# Substitutions in a minibinder against an AdoMet activation domain-containing protein

The target was an AdoMet activation domain-containing protein from unclassified Elusimicrobiota, or possibly one domain of it.

Target sequence: MKMIKNFKINLRQGYIFRDLKKKKTDISENELSERLKEIHSHLKPATIYETFNLAVFGKKIDFGKSVAVSLFAGTLGKEVETLCRNEILDAALKDGLDVCKNFVLKLIQIESEQEHCELVEPTEVEPSIIFENTKILSKMDFSKIGVKFESGILTPVNTKFFVIGWVLKKKK

Starting binder sequence: SEEEEEEEAKKAVEEVKKRVREAAEKLGVSPGRFELVRELLEQLGNVDEESLKFLEDILFKAVKRMAR

All structures and outcomes below were computed, not measured, and remain plausible but untested predictions.

Candidate 1. V47P+I58L changed a loop valine that lay against target Phe7 and a helix 3 isoleucine that only grazed target Tyr49, Ile110, Glu111 and Gln114. The modelled interface improved, and this became the working design. Pro47 merely brushed target Lys5 and Asn6, but Leu58 packed against target Leu107, Ile110 and Glu111. Binder Asn46 gained a backbone hydrogen bond with target Asn6, while binder Ala62 and Arg65 settled onto target Ile110 and Glu113, respectively. Proline may have restrained the loop and helped seat helix 3, although neither substitution was tested alone.

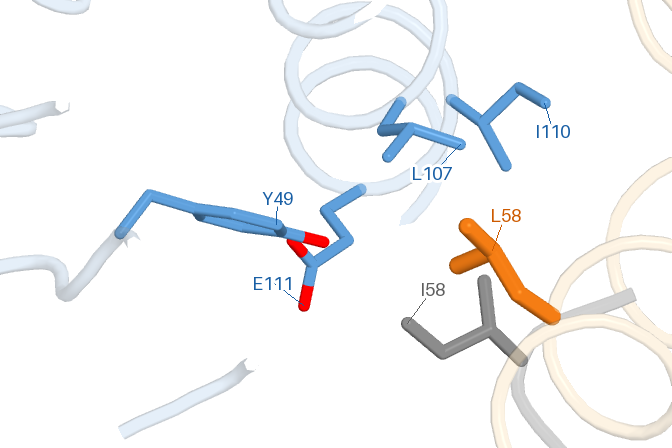
I58L, with the old side chain in gray, the new one in orange, and target Tyr49, Leu107, Ile110 and Glu111 in blue. Dashes in these pictures mark polar contacts in a single prediction; the text counts only contacts that most of the models share.

Candidate 2. N46K+R65F replaced the loop asparagine paired with target Asn6 and a helix 3 arginine that touched target Glu113 and Gln114, hydrogen-bonding to the Glu113 backbone. Computed binding went up, and both substitutions were kept. Lys46 preserved the backbone pairing. Phe65 gave up the arginine's hydrogen bond but covered target His116 as well as Glu113 and Gln114, suggesting that a flat ring suited the end of the target helix. Binder Leu40 also gained contact with target Ile110, while binder Ser51 lost its hydrogen bond to target Met3.

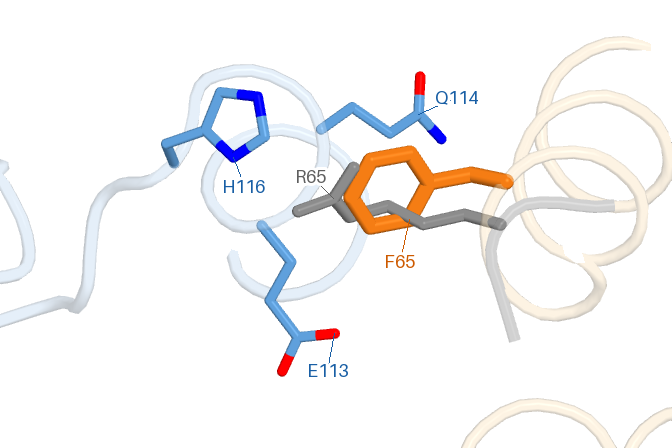
R65F beside target Glu113, Gln114 and His116.

Candidate 3. L44R+F65I altered a helix 2 leucine in light contact with target Asn6, Phe7 and Lys8, and the ring covering target Glu113, Gln114 and His116. The calculation strongly disfavored the pair, which was dropped. The binder could not be placed reliably, leaving no new contacts to interpret. Possible causes were a positive charge near target Lys8 and the loss of the aromatic surface.

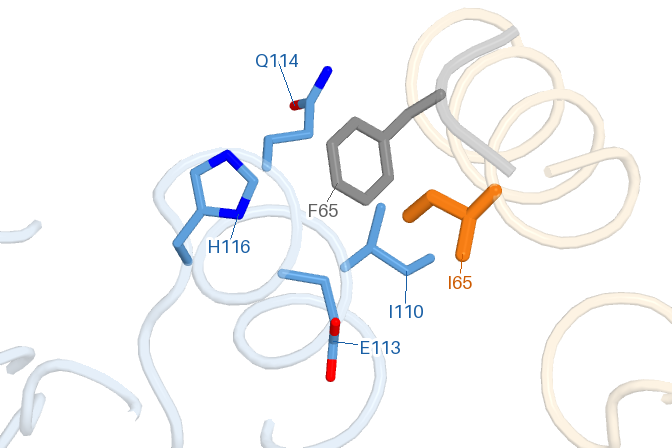
F65I with target Ile110, Glu113, Gln114 and His116.

Candidate 4. A62I+F65T changed two helix 3 residues, the alanine resting on target Ile110 and the phenylalanine over target Glu113, Gln114 and His116. This was predicted to be severely damaging, and the working design was retained. No dependable binding arrangement emerged. Isoleucine may have crowded a space suited to alanine, but the feature shared with candidate 3 was a smaller, β-branched replacement for Phe65.

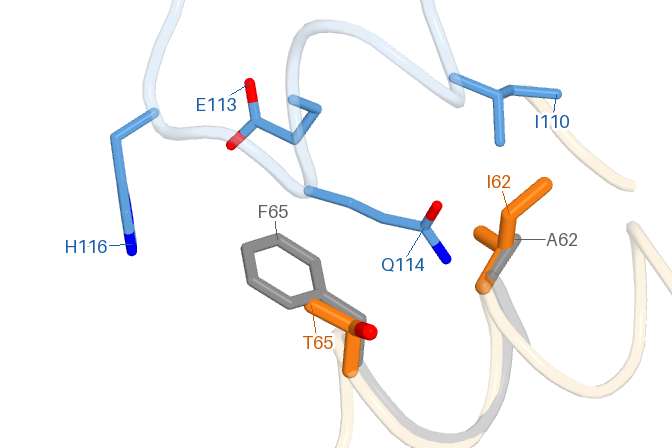
F65T and A62I near target Ile110, Glu113, Gln114 and His116.

Candidate 5. L44I+S51N+L58F involved the leucine skimming target Asn6 to Lys8, a helix 3 serine that touched target Ile4 and bonded to the Lys5 backbone, and the leucine on target Leu107, Ile110 and Glu111. The modelled interface deteriorated sharply, and nothing was kept. Asn51 and Phe58 retained their predecessors' partners, while Ile44 grazed only target Lys8. The salt bridge from binder Glu39 to target Lys106 disappeared, as did the contacts of binder Leu40 with target Ile110 and binder Lys46 with target Asn6. Added bulk or altered branching may have shifted the whole binder.

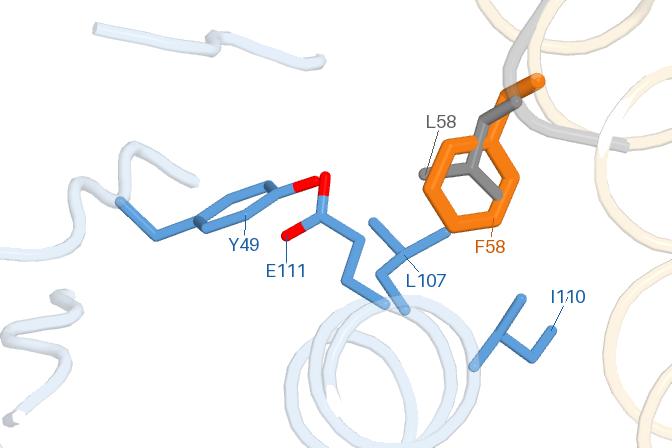
L58F among target Tyr49, Leu107, Ile110 and Glu111.

Candidate 6. E42D+K46H shortened a helix 2 glutamate that scarcely reached target Lys8 and replaced the loop lysine paired with target Asn6. Computed binding was essentially unchanged, so the working design stayed. Asp42 remained peripheral, and His46 kept the backbone bond while adding packing against target Asn6. A bond made through the main chain probably left some freedom in the choice of side chain.

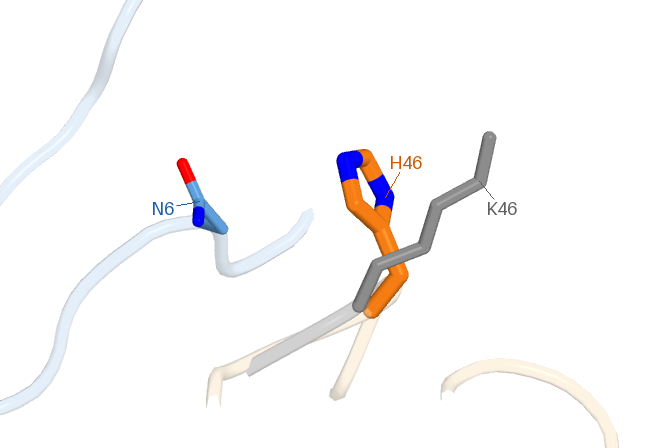
K46H next to target Asn6.

Candidate 7. L36I+R68Q changed a helix 2 leucine lying against target Lys106, Gln109 and Ile110, and the terminal arginine, which had no persistent target contact. The pair was favored by the calculation and carried forward. Ile36 touched the same residues, Gln68 stayed unengaged, and binder Leu40 lost contact with target Ile110. These contacts did not explain the gain.

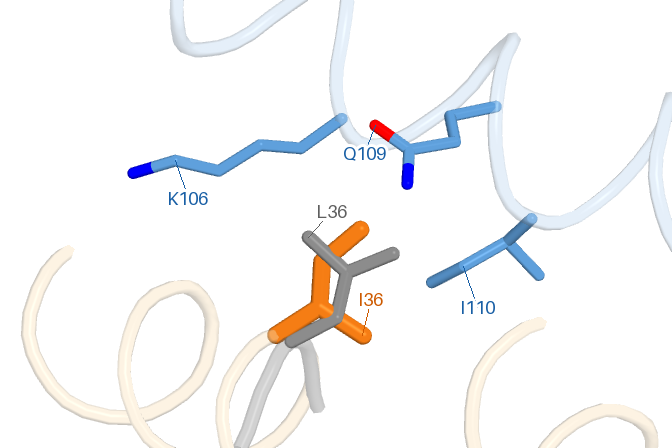
L36I against target Lys106, Gln109 and Ile110.

Candidate 8. E42D+Q43H altered neighbors in helix 2. Glu42 had brushed target Lys8 and Asn10, while Gln43 had paired with the backbone of target Lys8, leaned on target Phe103 and hydrogen-bonded to target Lys106. Computed binding went down, and the candidate was set aside. Asp42 grazed only Lys8, and His43 kept the pairing and the Phe103 contact but lacked the Lys106 bond. Because E42D had been tolerated in candidate 6, that missing bond was a plausible cost in this sequence context.

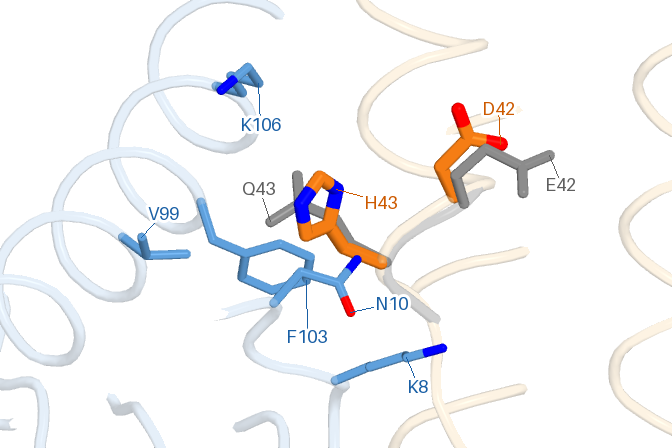
Q43H and E42D with target Lys8, Asn10, Phe103 and Lys106.

Candidate 9. V13A+L40V+Q43H changed a helix 1 valine without lasting target contact, a helix 2 leucine on target Phe103, Lys106 and Leu107, and the glutamine engaging target Lys8, Phe103 and Lys106. The combination was predicted to be advantageous and became the working design. Val40 touched only target Leu107, and binder Ala62 left target Ile110. His43 again lacked the Lys106 bond, but kept its other contacts and added a hydrogen bond to the backbone of target Lys8. The contrast with candidate 8 suggested that a smaller neighbor at position 40 let histidine settle differently, although Ala13 or the retained Glu42 could also have mattered.

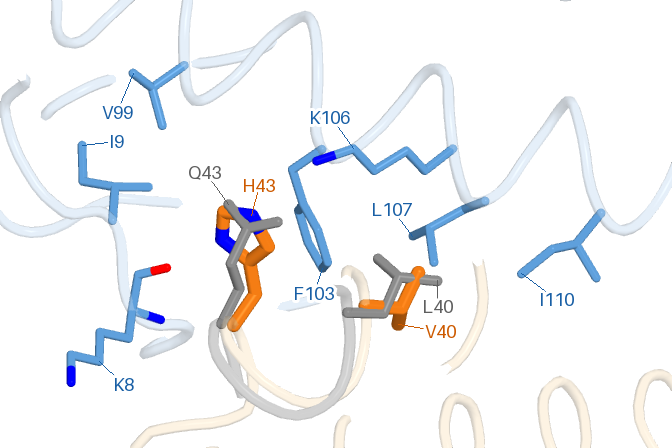
Q43H and L40V with target Lys8, Phe103, Lys106 and Leu107.

Candidate 10. G45V+F54L replaced a loop glycine that skimmed target Asn6 and Lys8, and a helix 3 phenylalanine seated on target Lys2, Ile4 and Tyr49. The substitutions were predicted to be tolerated, with no clear gain, and were not kept. Val45 packed against target Lys8, while Leu54 held Lys2 and Ile4 but not Tyr49. Binder Lys46 lost its bond with target Asn6, and binder Leu58 its contact with target Leu107. The new packing may have offset these losses, or they may have cost little.

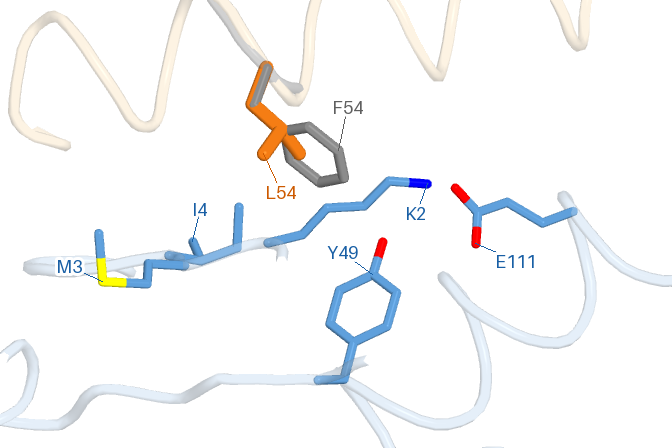
F54L near target Lys2, Met3, Ile4 and Tyr49.

Candidate 11. H43N+F65R exchanged the histidine engaging target Lys8 and Phe103, and the phenylalanine spanning target Glu113, Gln114 and His116. The modelled interface deteriorated, leaving the working design in place. Asn43 reproduced the histidine's contacts, whereas Arg65 reached only target Gln114. Reduced coverage at position 65 was the likelier cause, consistent with candidates 2 to 4.

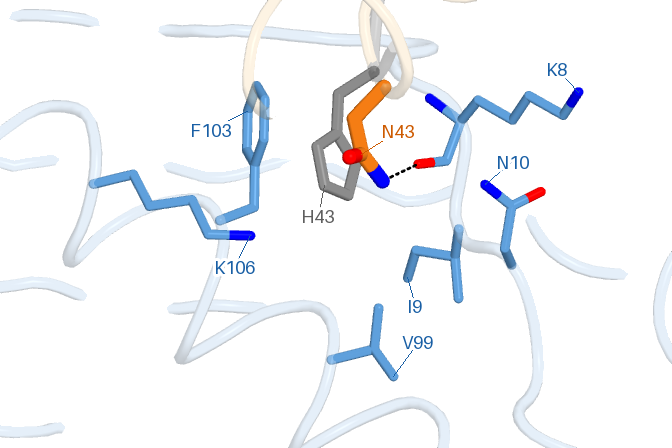
H43N beside target Lys8, Val99, Phe103 and Lys106.

Candidate 12. E8R+F54L reversed the charge of a helix 1 residue with no stable target partner and replaced the ring on target Lys2, Ile4 and Tyr49. The calculation showed no real preference, and neither substitution was adopted. Binder Arg8 stayed out of the interface, and Leu54 again held target Lys2 and Ile4. Together with candidate 10, this suggested that nonpolar packing on that strand mattered more than reaching Tyr49.

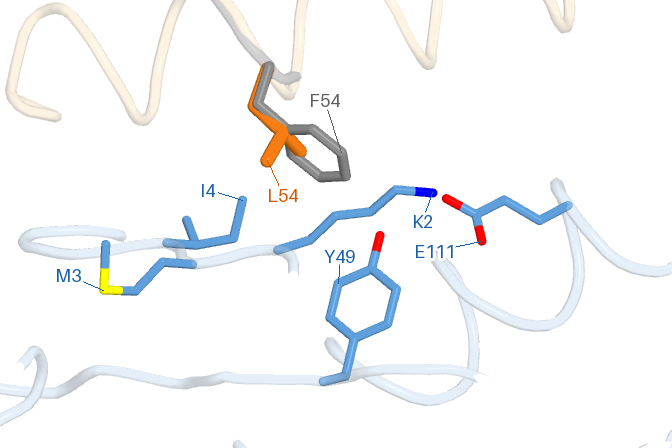
F54L with target Lys2, Ile4, Tyr49 and Glu111.

Candidate 13. H43W+F54E changed the histidine at target Lys8 and Phe103, and the phenylalanine on target Lys2, Ile4 and Tyr49. Computed binding fell steeply, and the pair was discarded. Trp43 kept the backbone pairing and touched target Val99 and Phe103, but lost the additional bond to Lys8. Glu54 only grazed target Lys2, Met3 and Ile4, and binder Leu58 lost target Leu107. A carboxylate was probably a poor match for the nonpolar surface around Ile4, though the bulky tryptophan may have contributed.

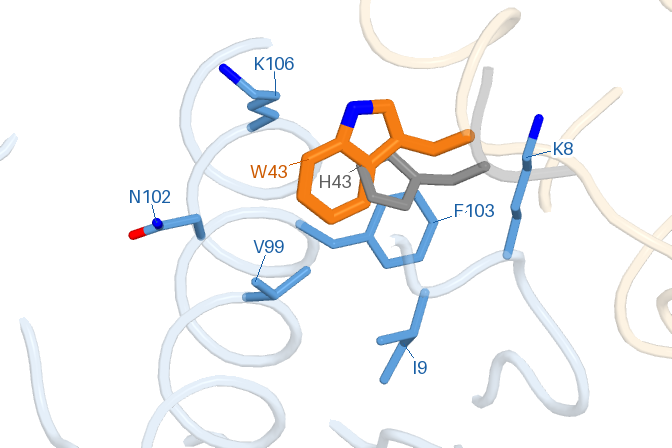
H43W among target Lys8, Val99, Asn102 and Phe103.

Candidate 14. E42H+L59E altered two residues with marginal contacts, Glu42 near target Lys8 and helix 3 Leu59 near target Ile110. The candidate was heavily disfavored by the calculation and was not retained. The model gave no trustworthy placement, so contacts could not explain the result. Leu59 may have supported the binder's own hydrophobic core, where a charge would be costly, but His42 could not be ruled out.

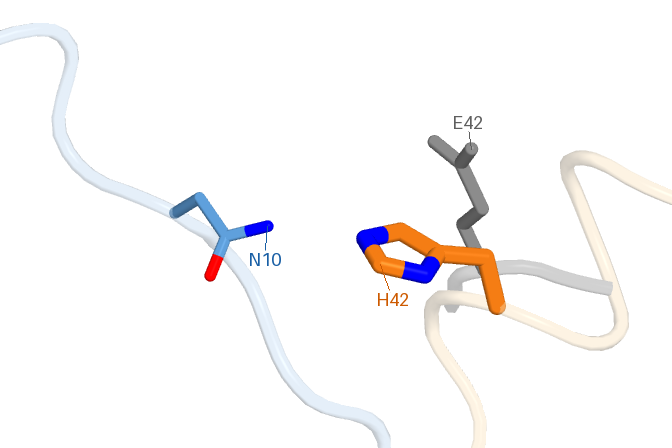
E42H near target Asn10.

Candidate 15. L44A+L58I trimmed the leucine lightly touching target Asn6, Phe7 and Lys8, and reshaped the one on target Leu107, Ile110 and Glu111. The modelled interface deteriorated greatly, and the working design stood. Ile58 kept the same partners, but Ala44 had no lasting target contact. Binder Lys46 lost its bond with target Asn6, and binder Leu55 its packing on target Leu107. Leu44 may have braced the loop and helices despite its slight contacts, although the reversal at position 58 confounded that reading.

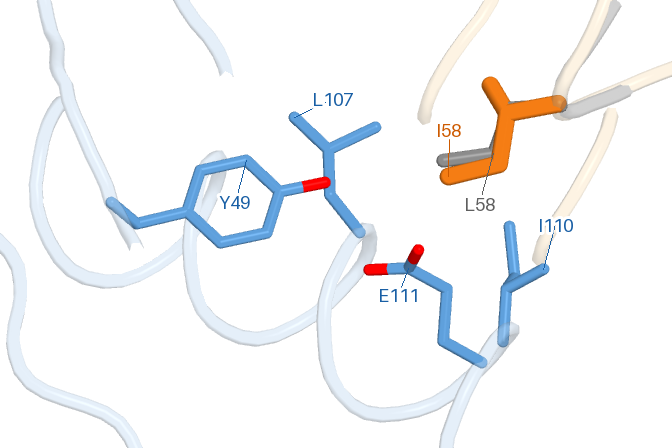
L58I with target Tyr49, Leu107, Ile110 and Glu111.

Candidate 16. I36Q+F54Y added polarity at the isoleucine on target Lys106, Gln109 and Ile110, and at the phenylalanine on target Lys2, Ile4 and Tyr49. The pair was predicted to be highly damaging and was rejected. Gln36 touched only Lys106, which gained packing from binder Val40 but lost it from binder Glu39. Tyr54 kept its packing and added hydrogen bonds to target Tyr49 and Glu111. Those bonds apparently could not repay the lost nonpolar contact with Ile110, or perhaps the cost of stripping water from the hydroxyl.

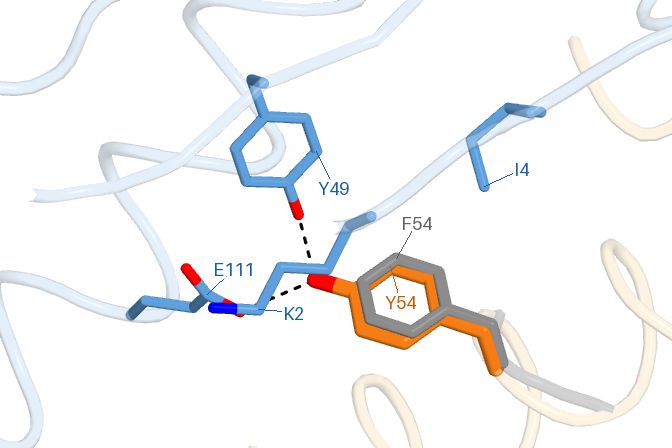
F54Y beside target Lys2, Ile4, Tyr49 and Glu111.

The best design was candidate 9, carrying V13A+L36I+L40V+Q43H+N46K+V47P+I58L+R65F+R68Q. The calculation favored it by a wide margin over the start and modelled its interface with confidence.

Final binder sequence: SEEEEEEEAKKAAEEVKKRVREAAEKLGVSPGRFEIVREVLEHLGKPDEESLKFLEDLLFKAVKFMAQ

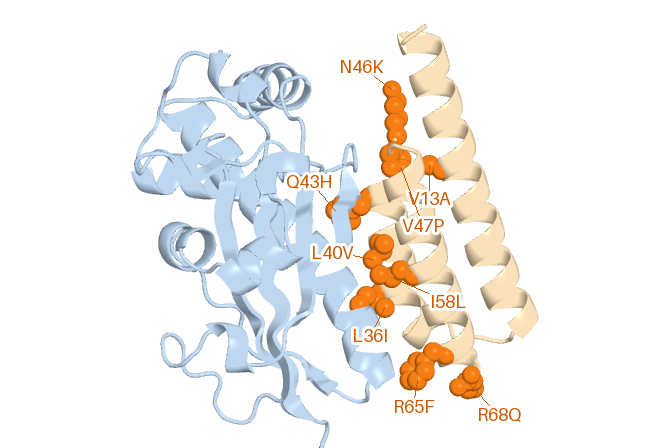
The final complex, with the target in pale blue, the binder in pale orange, and side chains differing from the start as orange spheres.

Overall, the predictions favored nonpolar side chains along the target helix: binder Ile36 on target Lys106, Gln109 and Ile110, binder Val40 and Leu55 on target Leu107, and binder Leu58 on target Leu107, Ile110 and Glu111. Acidic binder Glu39 formed a salt bridge with target Lys106. At the helix end, binder Lys61 touched target Gln114, and an aromatic ring at binder position 65 appeared best suited to target Glu113, Gln114 and His116.

Along the target's N-terminal strand and loop, the predictions favored hydrogen bonds to the backbone, from binder His43, Lys46 and Ser51 to target Lys8, Asn6 and Lys5, respectively. Position 46 accepted several side chains, whereas His43 was favored only alongside Val40 and Ala13. Binder position 54 called for a hydrophobic residue, phenylalanine or leucine, over target Lys2 and Ile4.

The calculations argued against replacing binder Phe65 or Leu44, adding bulk at positions 58 or 62, placing a charge at 54 or 59, or making position 36 polar. Each warning was an inference from combined substitutions, since none was tested alone.